Antibody mutations at the surface of a Veg family protein

The starting design is an antibody Fv that sits mainly against a helix near the beginning of its target, a Veg family protein from Bacillota.

Target: MRKAKLQLEAVKAALEKMRGEYVVMNINRGRNKFERAEGVLTDLYPSIFTVVSDGKVTSYSYNDILSRNIRFCAKK

Starting design: VH: EVKLQESGPGLVAPSQSLSITCTVSGFSLTDDFINWVRQPPGKGLEWLGMIIEEGLAVYNSALKSRLSISKDNSKSQVFLKMNSLQTDDTARYYCARYDSDNDDTYDFYWGQGTSVTVSS VL: DIELTQSPASLAVSLGQRATISCRASKSLLSDGKNYLFWYQQKPGQPPKLLIYLASTRASGVPDRFWGSGSGTDFTLNIHPVEEEDAATYYCQHNLEIELTFGAGTKLEIK

Structure prediction before any mutation:
């Protein structure tokens, strides 16, 4: 329980430091079929964060990072 | 058996960059977070940061402009980079893993550390 | 971030006597009924070794002459009776928040 809470807080803290930066992610769409998503990380809410690409806002769950359904790519 | 081993350059000139590799075994990097801690000679422990996932890390606020922590899960390796070294960056650098097998214990499994001297 | 202030910076204690080391946090470390304060012992040339976790619980293999107390912002590590092998530097550490911090350390010497 404490480990999972600490991990969630770590994810939120890391994303806060990336606010306003361009991010690239691989998103598991099922059956380990990953699709690329990218854009500017804009807002952090209690359970989700947002990324803006071409004026479109997409929401993602912090828990999907913890479950490795969202995997951030290193720049370049 | 959980094991962490740091490998670094030993001696670095001022204004240059430091690169240290932490190689782990006995656990999966996908399951746990690796921390970096340093200790200048005769001084206390200073937390540098923690890697959460490839491309996602948290840093000591005072040092964040100079630090980069990354990992390669497939190689079981965590990397510390620090730019613009000065003599007060001379320290022993450790990688450490939380003992996460029991919610009631929060011990770090520590590497031996690697000594880095910043000198002309 | 949370600051940890240790006192004293050093002390010298005779064999068999009590050593008392204080750690004060800038913010309460009490959360969900637990105090997220840890005590480490470090001997020269070695990484730190955990002595006490969650303020008052001894780690495996640590003698009962080491004991921790306190809650919230004020914590104490006690060593009684002090033995020769206890000469070391002692650190408090918190993990209540992601940006971890250590106290500056207290060096214990045997008279």
């Amino acid at each position: 329980m404490r480990k999972a809470k600490l991990q969630l807080e770590a994810v939120k803290a890391a994303l806060e430091k990336m606010r306003g930066e361009y991010v690239v992610m691989n998103i598991n769409r099922g059956r380990n079929k990953f699709e690329r998503a990218e854009g500017v990380l804009t807002d952090l809410y209690p359970s989700i964060f947002t990324v803006v690409s071409d004026g479109k806002v997409t929401s993602y769950s912090y828990n999907d990072i913890l479950s490795r359904n969202i995997r951030f790519c290193a720049k370049k | 058996e959980v094991k962490l081993q740091e490998s670094g350059p030993g001696l670095v000139a001022p204004s240059q960059s430091l690169s240290i590799t932490c190689t782990v075994s006995g656990f999966s990097l996908t399951d746990d977070f690796i921390n970096w801690v340093r200790q200048p000679p005769g001084k206390g422990l200073e937390w540098l940061g923690m890697i959460i996932e490839e491309g996602l890390a948290v840093y000591n606020s005072a040092l964040k402009s100079r630090l980069s922590i990354s990992k390669d899960n497939s190689k079981s390796q965590v990397f510390l980079k620090m730019n613009s070294l000065q003599t007060d960056d001379t320290a022993r650098y450790y990688c450490a893993r939380y003992d996460s097998d029991n919610d009631d214990t929060y011990d770090f499994y520590w590497g031996q550390g690697t000594s880095v001297t910043v000198s002309s | 971030d949370i600051e940890l202030t240790q006192s004293p910076a050093s002390l010298a204690v005779s064999l068999g006597q009590r050593a008392t080391i204080s750690c004060r946090a800038s913010k309460s470390l009490l959360s969900d009924g637990k105090n997220y304060l840890f005590w480490y012992q470090q001997k020269p040339g070695q990484p730190p070794k955990l002595l006490i976790y969650l303020a008052s619980t001894r780690a495996s293999g640590v003698p009962d002459r080491f004991w921790g107390s306190g809650s919230g912002t004020d914590f104490t590590l006690n060593i009684h009776p002090v033995e020769e092998e206890d000469a070391a530097t002692y650190y408090c550490q918190h993990n209540l928040e992601i940006e971890l911090t250590f106290g500056a350390g207290t060096k214990l010497e045997i008279k």

HC and LC mark the antibody's heavy and light chains, each numbered sequentially. HC Phe33, Ile52, Leu56 and Val58 and LC Ile98 line the target helix from Leu6 to Ala14. HC Tyr106 and LC Tyr36, Asn95 and Leu96 gather around target Arg2, while HC Asp32 and Glu53 form salt bridges with target Lys3 and Arg68, respectively. All structures and outcomes here are computed, and none has been checked by experiment.

1. What does HC Asp103Tyr do? Prediction: It underperforms the starting design in silico. The aspartate in CDR-H3 only grazes target Met1, Arg2 and Lys3. A bulky ring may be hard to accommodate there, but the variant cannot be placed reliably, so the cause is uncertain.

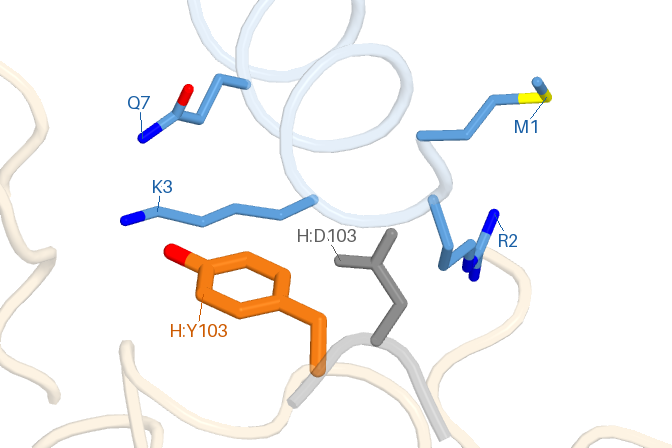
HC Asp103Tyr is overlaid on the earlier pose near target Met1, Arg2 and Lys3, with the old side chain gray, the new one orange and target residues blue. Here and below, any dashes link polar atoms that lie close in one sampled model; the text counts only contacts that most of the models share.

2. How does HC Ile52Ser + Glu53Ser + Tyr106Lys fare? Prediction: This variant underperforms the start. The original residues contact target Ala10 and Val11, Arg68, and Arg2, respectively. The new contacts are uncertain, but the serines plausibly sacrifice packing and a salt bridge, while lysine brings positive charge toward an arginine.

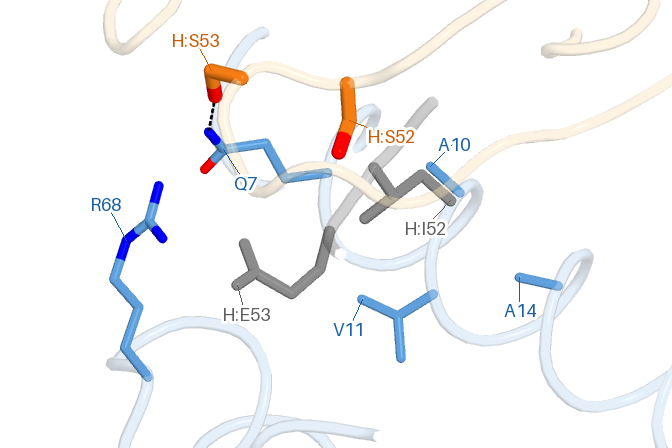
HC Ile52Ser + Glu53Ser appears beside target Ala10, Val11 and Arg68.

3. What follows from HC Glu54Thr + Leu56Asn + Tyr106His? Prediction: The start outperforms it. Originally, HC Glu54 brushes target Phe72, HC Leu56 rests on Ala14 and HC Tyr106 on Arg2. Polar asparagine may suit the alanine's methyl group poorly, though no dependable structure shows this.

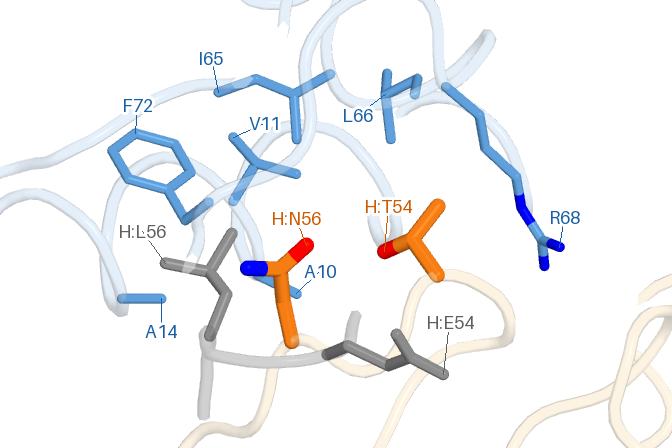
HC Glu54Thr + Leu56Asn is shown with target Ala14, Arg68 and Phe72.

4. What about HC Asp31Tyr + Ile52Met + Val58Trp? Prediction: The combination underperforms the start. It alters a backbone hydrogen-bond partner of target Lys3 and two branched residues covering target Ala10, Val11, Ala13 and Ala14. Longer or bulkier groups might crowd the helix, but their placement is unresolved.

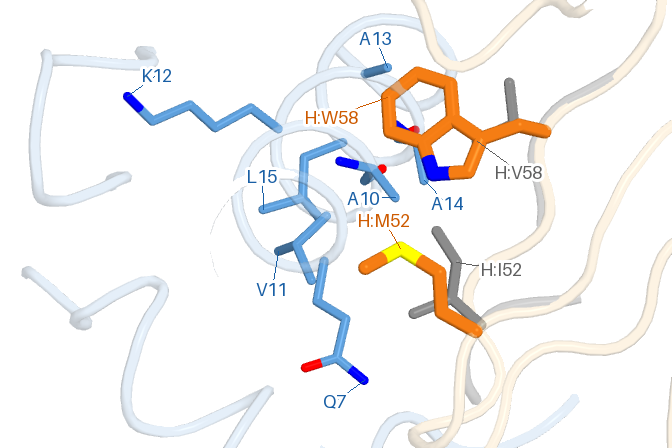
HC Ile52Met + Val58Trp is overlaid on the earlier pose by target Ala10, Val11, Ala13 and Ala14.

5. How does HC Leu56Ile + LC Tyr36Leu + LC Ile98Leu compare? Prediction: It underperforms the start. The original side chains meet target Ala14, Arg2, and the Leu6, Glu9 and Ala10 patch, respectively. No clear arrangement emerges afterward; altered branching or loss of the ring beside arginine could matter.

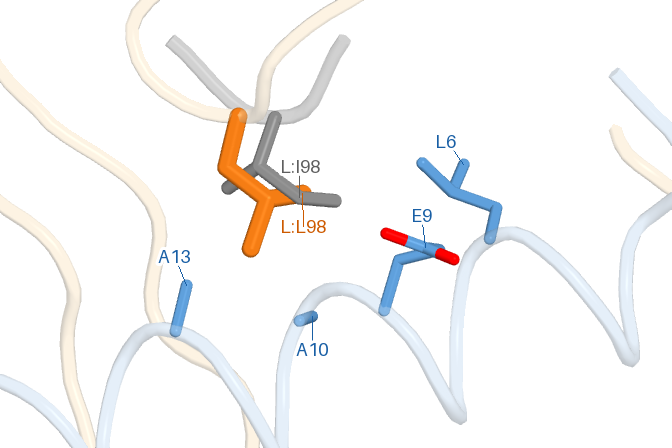
LC Ile98Leu is drawn with target Leu6, Glu9 and Ala10.

6. What happens with HC Leu56Trp + HC Tyr59Arg + LC Ser31Tyr? Prediction: The starting design outperforms this variant. HC Leu56 lies against target Ala14, whereas the other two skim target Lys17 and Lys5. Tryptophan may be too large, although the modelled geometry is too uncertain to tell.

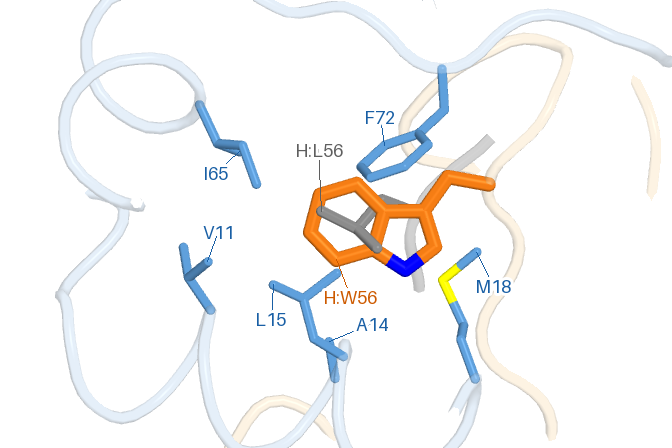
HC Leu56Trp appears with target Ala14, Met18 and Phe72.

7. What comes of HC Phe33Ile + HC Tyr106Val + LC Ile98Leu? Prediction: Together they underperform the start. The rings covering target Gln7, Ala10 and Arg2 are removed, and the side chain beside target Leu6 and Glu9 changes shape. Reduced packing is a possible explanation, without a trustworthy pose to support it.

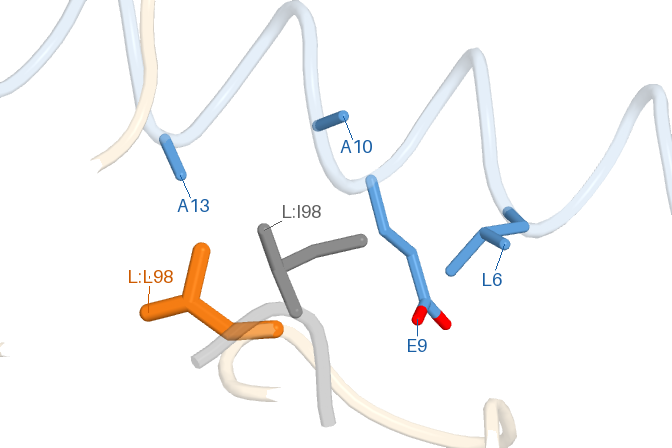
LC Ile98Leu is shown near target Leu6, Glu9, Ala10 and Ala13.

8. Where does HC Phe33Trp + LC Leu96Tyr + LC Ile98Val stand? Prediction: It roughly matches the start and is not carried forward. Tryptophan keeps the contacts with target Gln7 and Ala10, and tyrosine keeps the backbone hydrogen bond to Arg2. The shorter valine loses target Leu6 but retains Glu9 and Ala10. This largely preserved interface may explain the tie.

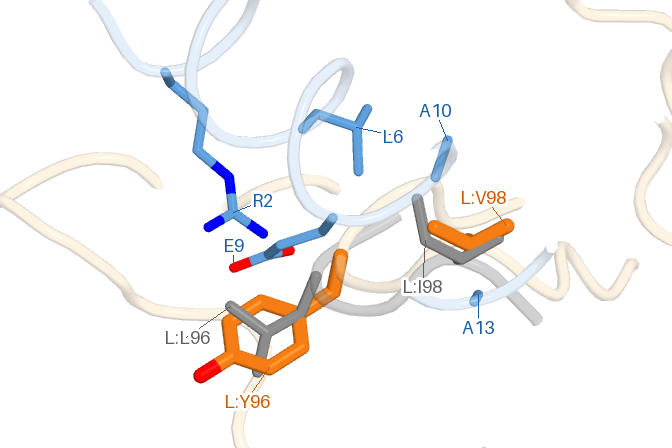
LC Leu96Tyr + Ile98Val appears with target Arg2, Leu6, Glu9 and Ala10.

9. What is the effect of HC Asp103Lys + LC Asp32Arg + LC Asn95Gln? Prediction: The variant underperforms the start. Beforehand, LC Asn95 has a backbone hydrogen bond to target Arg2, and neither aspartate has a firm contact. The new pose is unclear, but positive charges may be repelled by target Arg2 and Lys3.

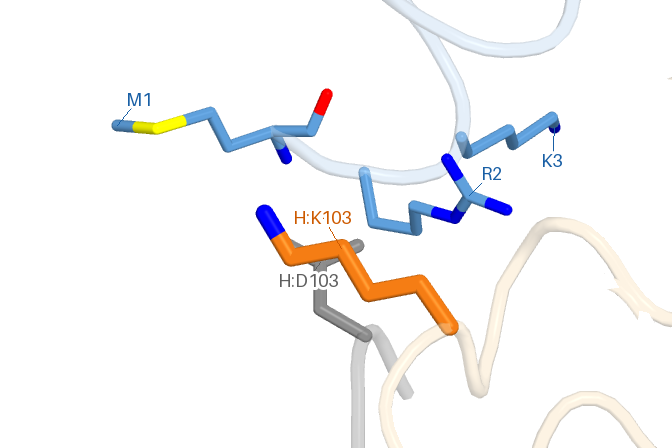
HC Asp103Lys is superimposed on the earlier pose beside target Met1, Arg2 and Lys3.

10. How does HC Asp31Thr + HC Ala57Ser + LC Ile98Met do? Prediction: It underperforms the start in silico. HC Asp31 originally makes a backbone hydrogen bond with target Lys3, HC Ala57 grazes Ala14, and LC Ile98 lies against the helix. With no reliable new contacts, the result remains unexplained.

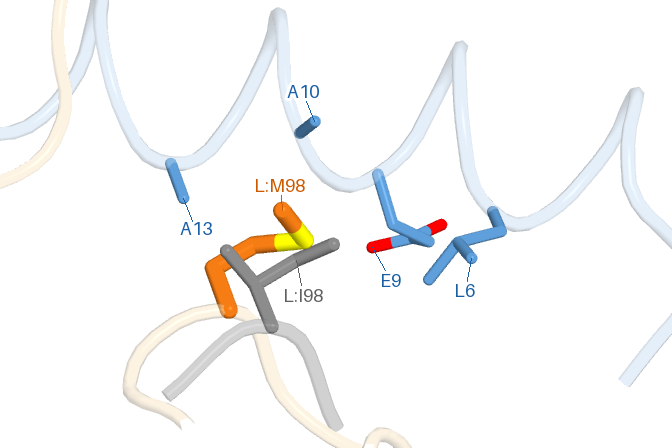
LC Ile98Met is drawn beside target Leu6, Glu9 and Ala10.

11. What does LC Ser31Arg + Tyr36Trp + Ile98Asp yield? Prediction: The start outperforms it. The variant's placement is doubtful, but the earlier contacts suggest charge conflicts: arginine would approach target Lys5, and aspartate would replace hydrophobic packing beside target Glu9. The ring against target Arg2 also grows.

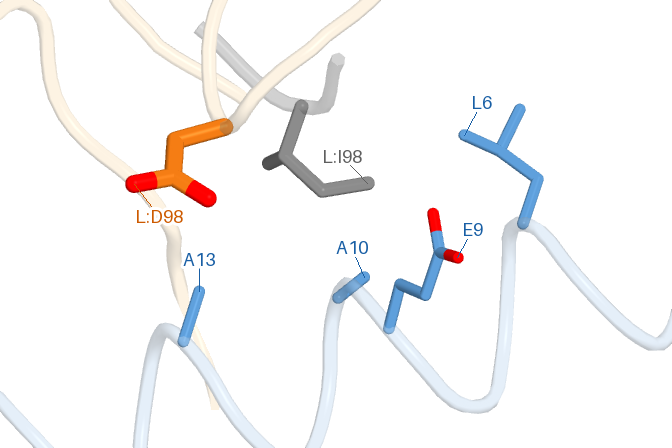
LC Ile98Asp is overlaid on the earlier pose near target Leu6, Glu9 and Ala10.

12. What about HC Asp31Trp + Met50Tyr + Tyr106Asp? Prediction: This set underperforms the start. Large rings replace a partner of target Lys3 and a methionine just reaching Ala10, while the ring on target Arg2 disappears. Crowding or lost packing could contribute, though the new arrangement is undetermined.

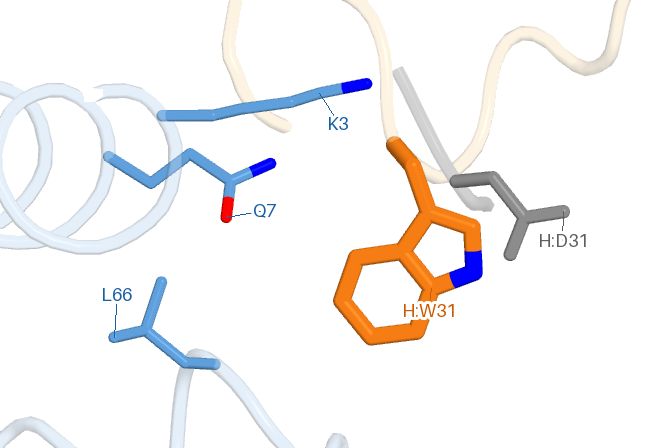
HC Asp31Trp appears with target Lys3, Gln7 and Leu66.

13. How does HC Glu53Tyr fare? Prediction: It outperforms the start and becomes the best design so far. This CDR-H2 position gives up its salt bridge to target Arg68 and instead nestles against Val11, Ile65, Leu66 and Arg68. The mutation stands alone, so it earns the credit. Covering this largely hydrophobic patch appears more valuable than the charge pair.

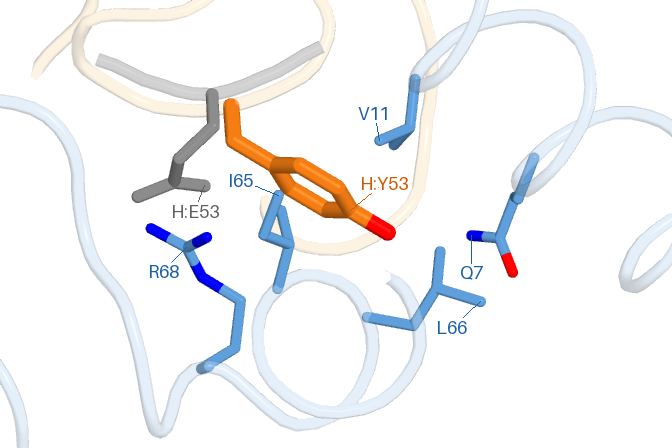
HC Glu53Tyr is shown with target Val11, Ile65, Leu66 and Arg68.

14. What happens on adding HC Gly55Ile + LC Glu97Thr + LC Glu99Gln? Prediction: The variant outperforms the best design so far, and all three mutations are kept. Where glycine only skims the target, isoleucine packs against Phe72, Cys73 and Ala74. LC Thr97 gains glancing contacts, and LC position 99 loses its salt bridge to target Lys17. Elsewhere, HC Glu54 pairs with target Arg68, HC Leu56 reaches Met18 and HC Leu67 gains a backbone hydrogen bond to Lys17, while HC Ser100 loses its packing against Lys3. Added hydrophobic contact plausibly helps, but no mutation is isolated.

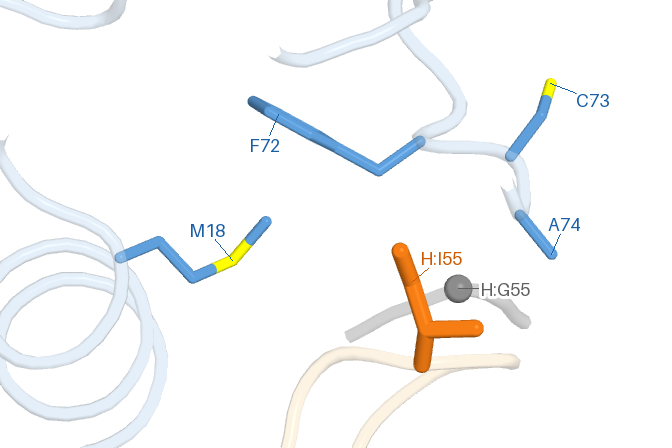
HC Gly55Ile is drawn with target Met18, Phe72, Cys73 and Ala74.

15. What follows from HC Tyr53Ile + HC Tyr106Gln + LC Leu96Gln? Prediction: It underperforms the best design so far by a wide margin and is set aside. HC Ile53 retains target Ile65 but loses Val11 and Arg68. HC Tyr106 had covered target Arg2, Lys3 and Leu6 and hydrogen-bonded to the Lys3 backbone; glutamine holds no lasting contact. HC Ile55 also loses target Cys73. LC Gln96 adds a hydrogen bond to target Arg2 and LC Asn95 reaches Leu6, apparently too little to offset the missing rings.

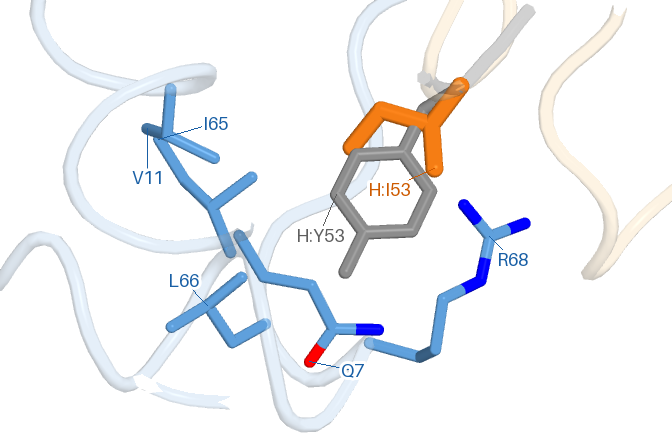
HC Tyr53Ile appears beside target Val11, Ile65, Leu66 and Arg68.

16. How does HC Asp103Asn + LC Ser31Asp + LC Leu96Phe compare? Prediction: It outperforms the best design so far, variant 14, and is carried forward. LC Asp31 forms a salt bridge with target Arg2, where serine had no stable contact. LC Phe96 keeps the backbone hydrogen bond and adds packing against the same arginine. HC position 103 loses its faint contacts, and HC Ile52 regains target Val11. An acid and a ring both suit arginine's flat, charged end, though their separate contributions are unknown.

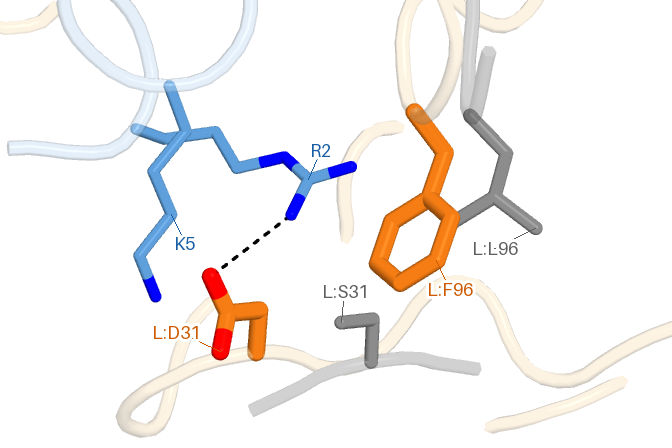
LC Ser31Asp + Leu96Phe is shown with target Arg2 and Lys5.

Variant 16 is the best overall and far outperforms the start in silico, with moderate confidence in its predicted interface. It carries HC Glu53Tyr + Gly55Ile + Asp103Asn and LC Ser31Asp + Leu96Phe + Glu97Thr + Glu99Gln.

Final design: VH: EVKLQESGPGLVAPSQSLSITCTVSGFSLTDDFINWVRQPPGKGLEWLGMIIYEILAVYNSALKSRLSISKDNSKSQVFLKMNSLQTDDTARYYCARYDSDNNDTYDFYWGQGTSVTVSS VL: DIELTQSPASLAVSLGQRATISCRASKSLLDDGKNYLFWYQQKPGQPPKLLIYLASTRASGVPDRFWGSGSGTDFTLNIHPVEEEDAATYYCQHNFTIQLTFGAGTKLEIK

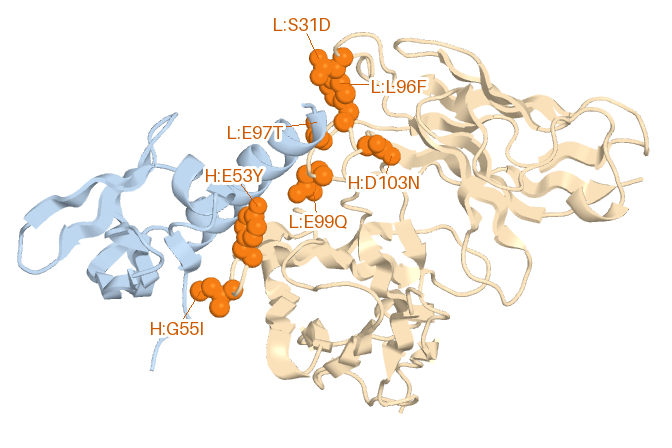
The final complex shows the target in pale blue, the binder in pale orange and side chains that differ from the start as orange spheres.

Against this target, the predictions favor broad hydrophobic coverage by CDR-H2. The clearest case is tyrosine at HC 53, against target Val11, Ile65, Leu66 and Arg68. Aliphatic side chains at HC 52, 55, 56 and 58 cover the target's first helix and its Phe72 to Ala74 stretch, flanked along the helix by HC Phe33, HC Tyr59 and a branched hydrophobic residue at LC 98. Around the target's arginines, the predictions favor acids together with rings: HC Glu54 and Tyr53 at Arg68, and LC Asp31, Tyr36 and Phe96 at Arg2.

The predictions disfavor tyrosine at HC 103. More tentatively, because these mutations occur only in combinations, they argue against positive charge near target Arg2 and Lys3, an acid at LC 98, tryptophan at HC 56 or 58, and replacing HC Asp31 or Tyr106, although neither of those two is among the final design's main contacts.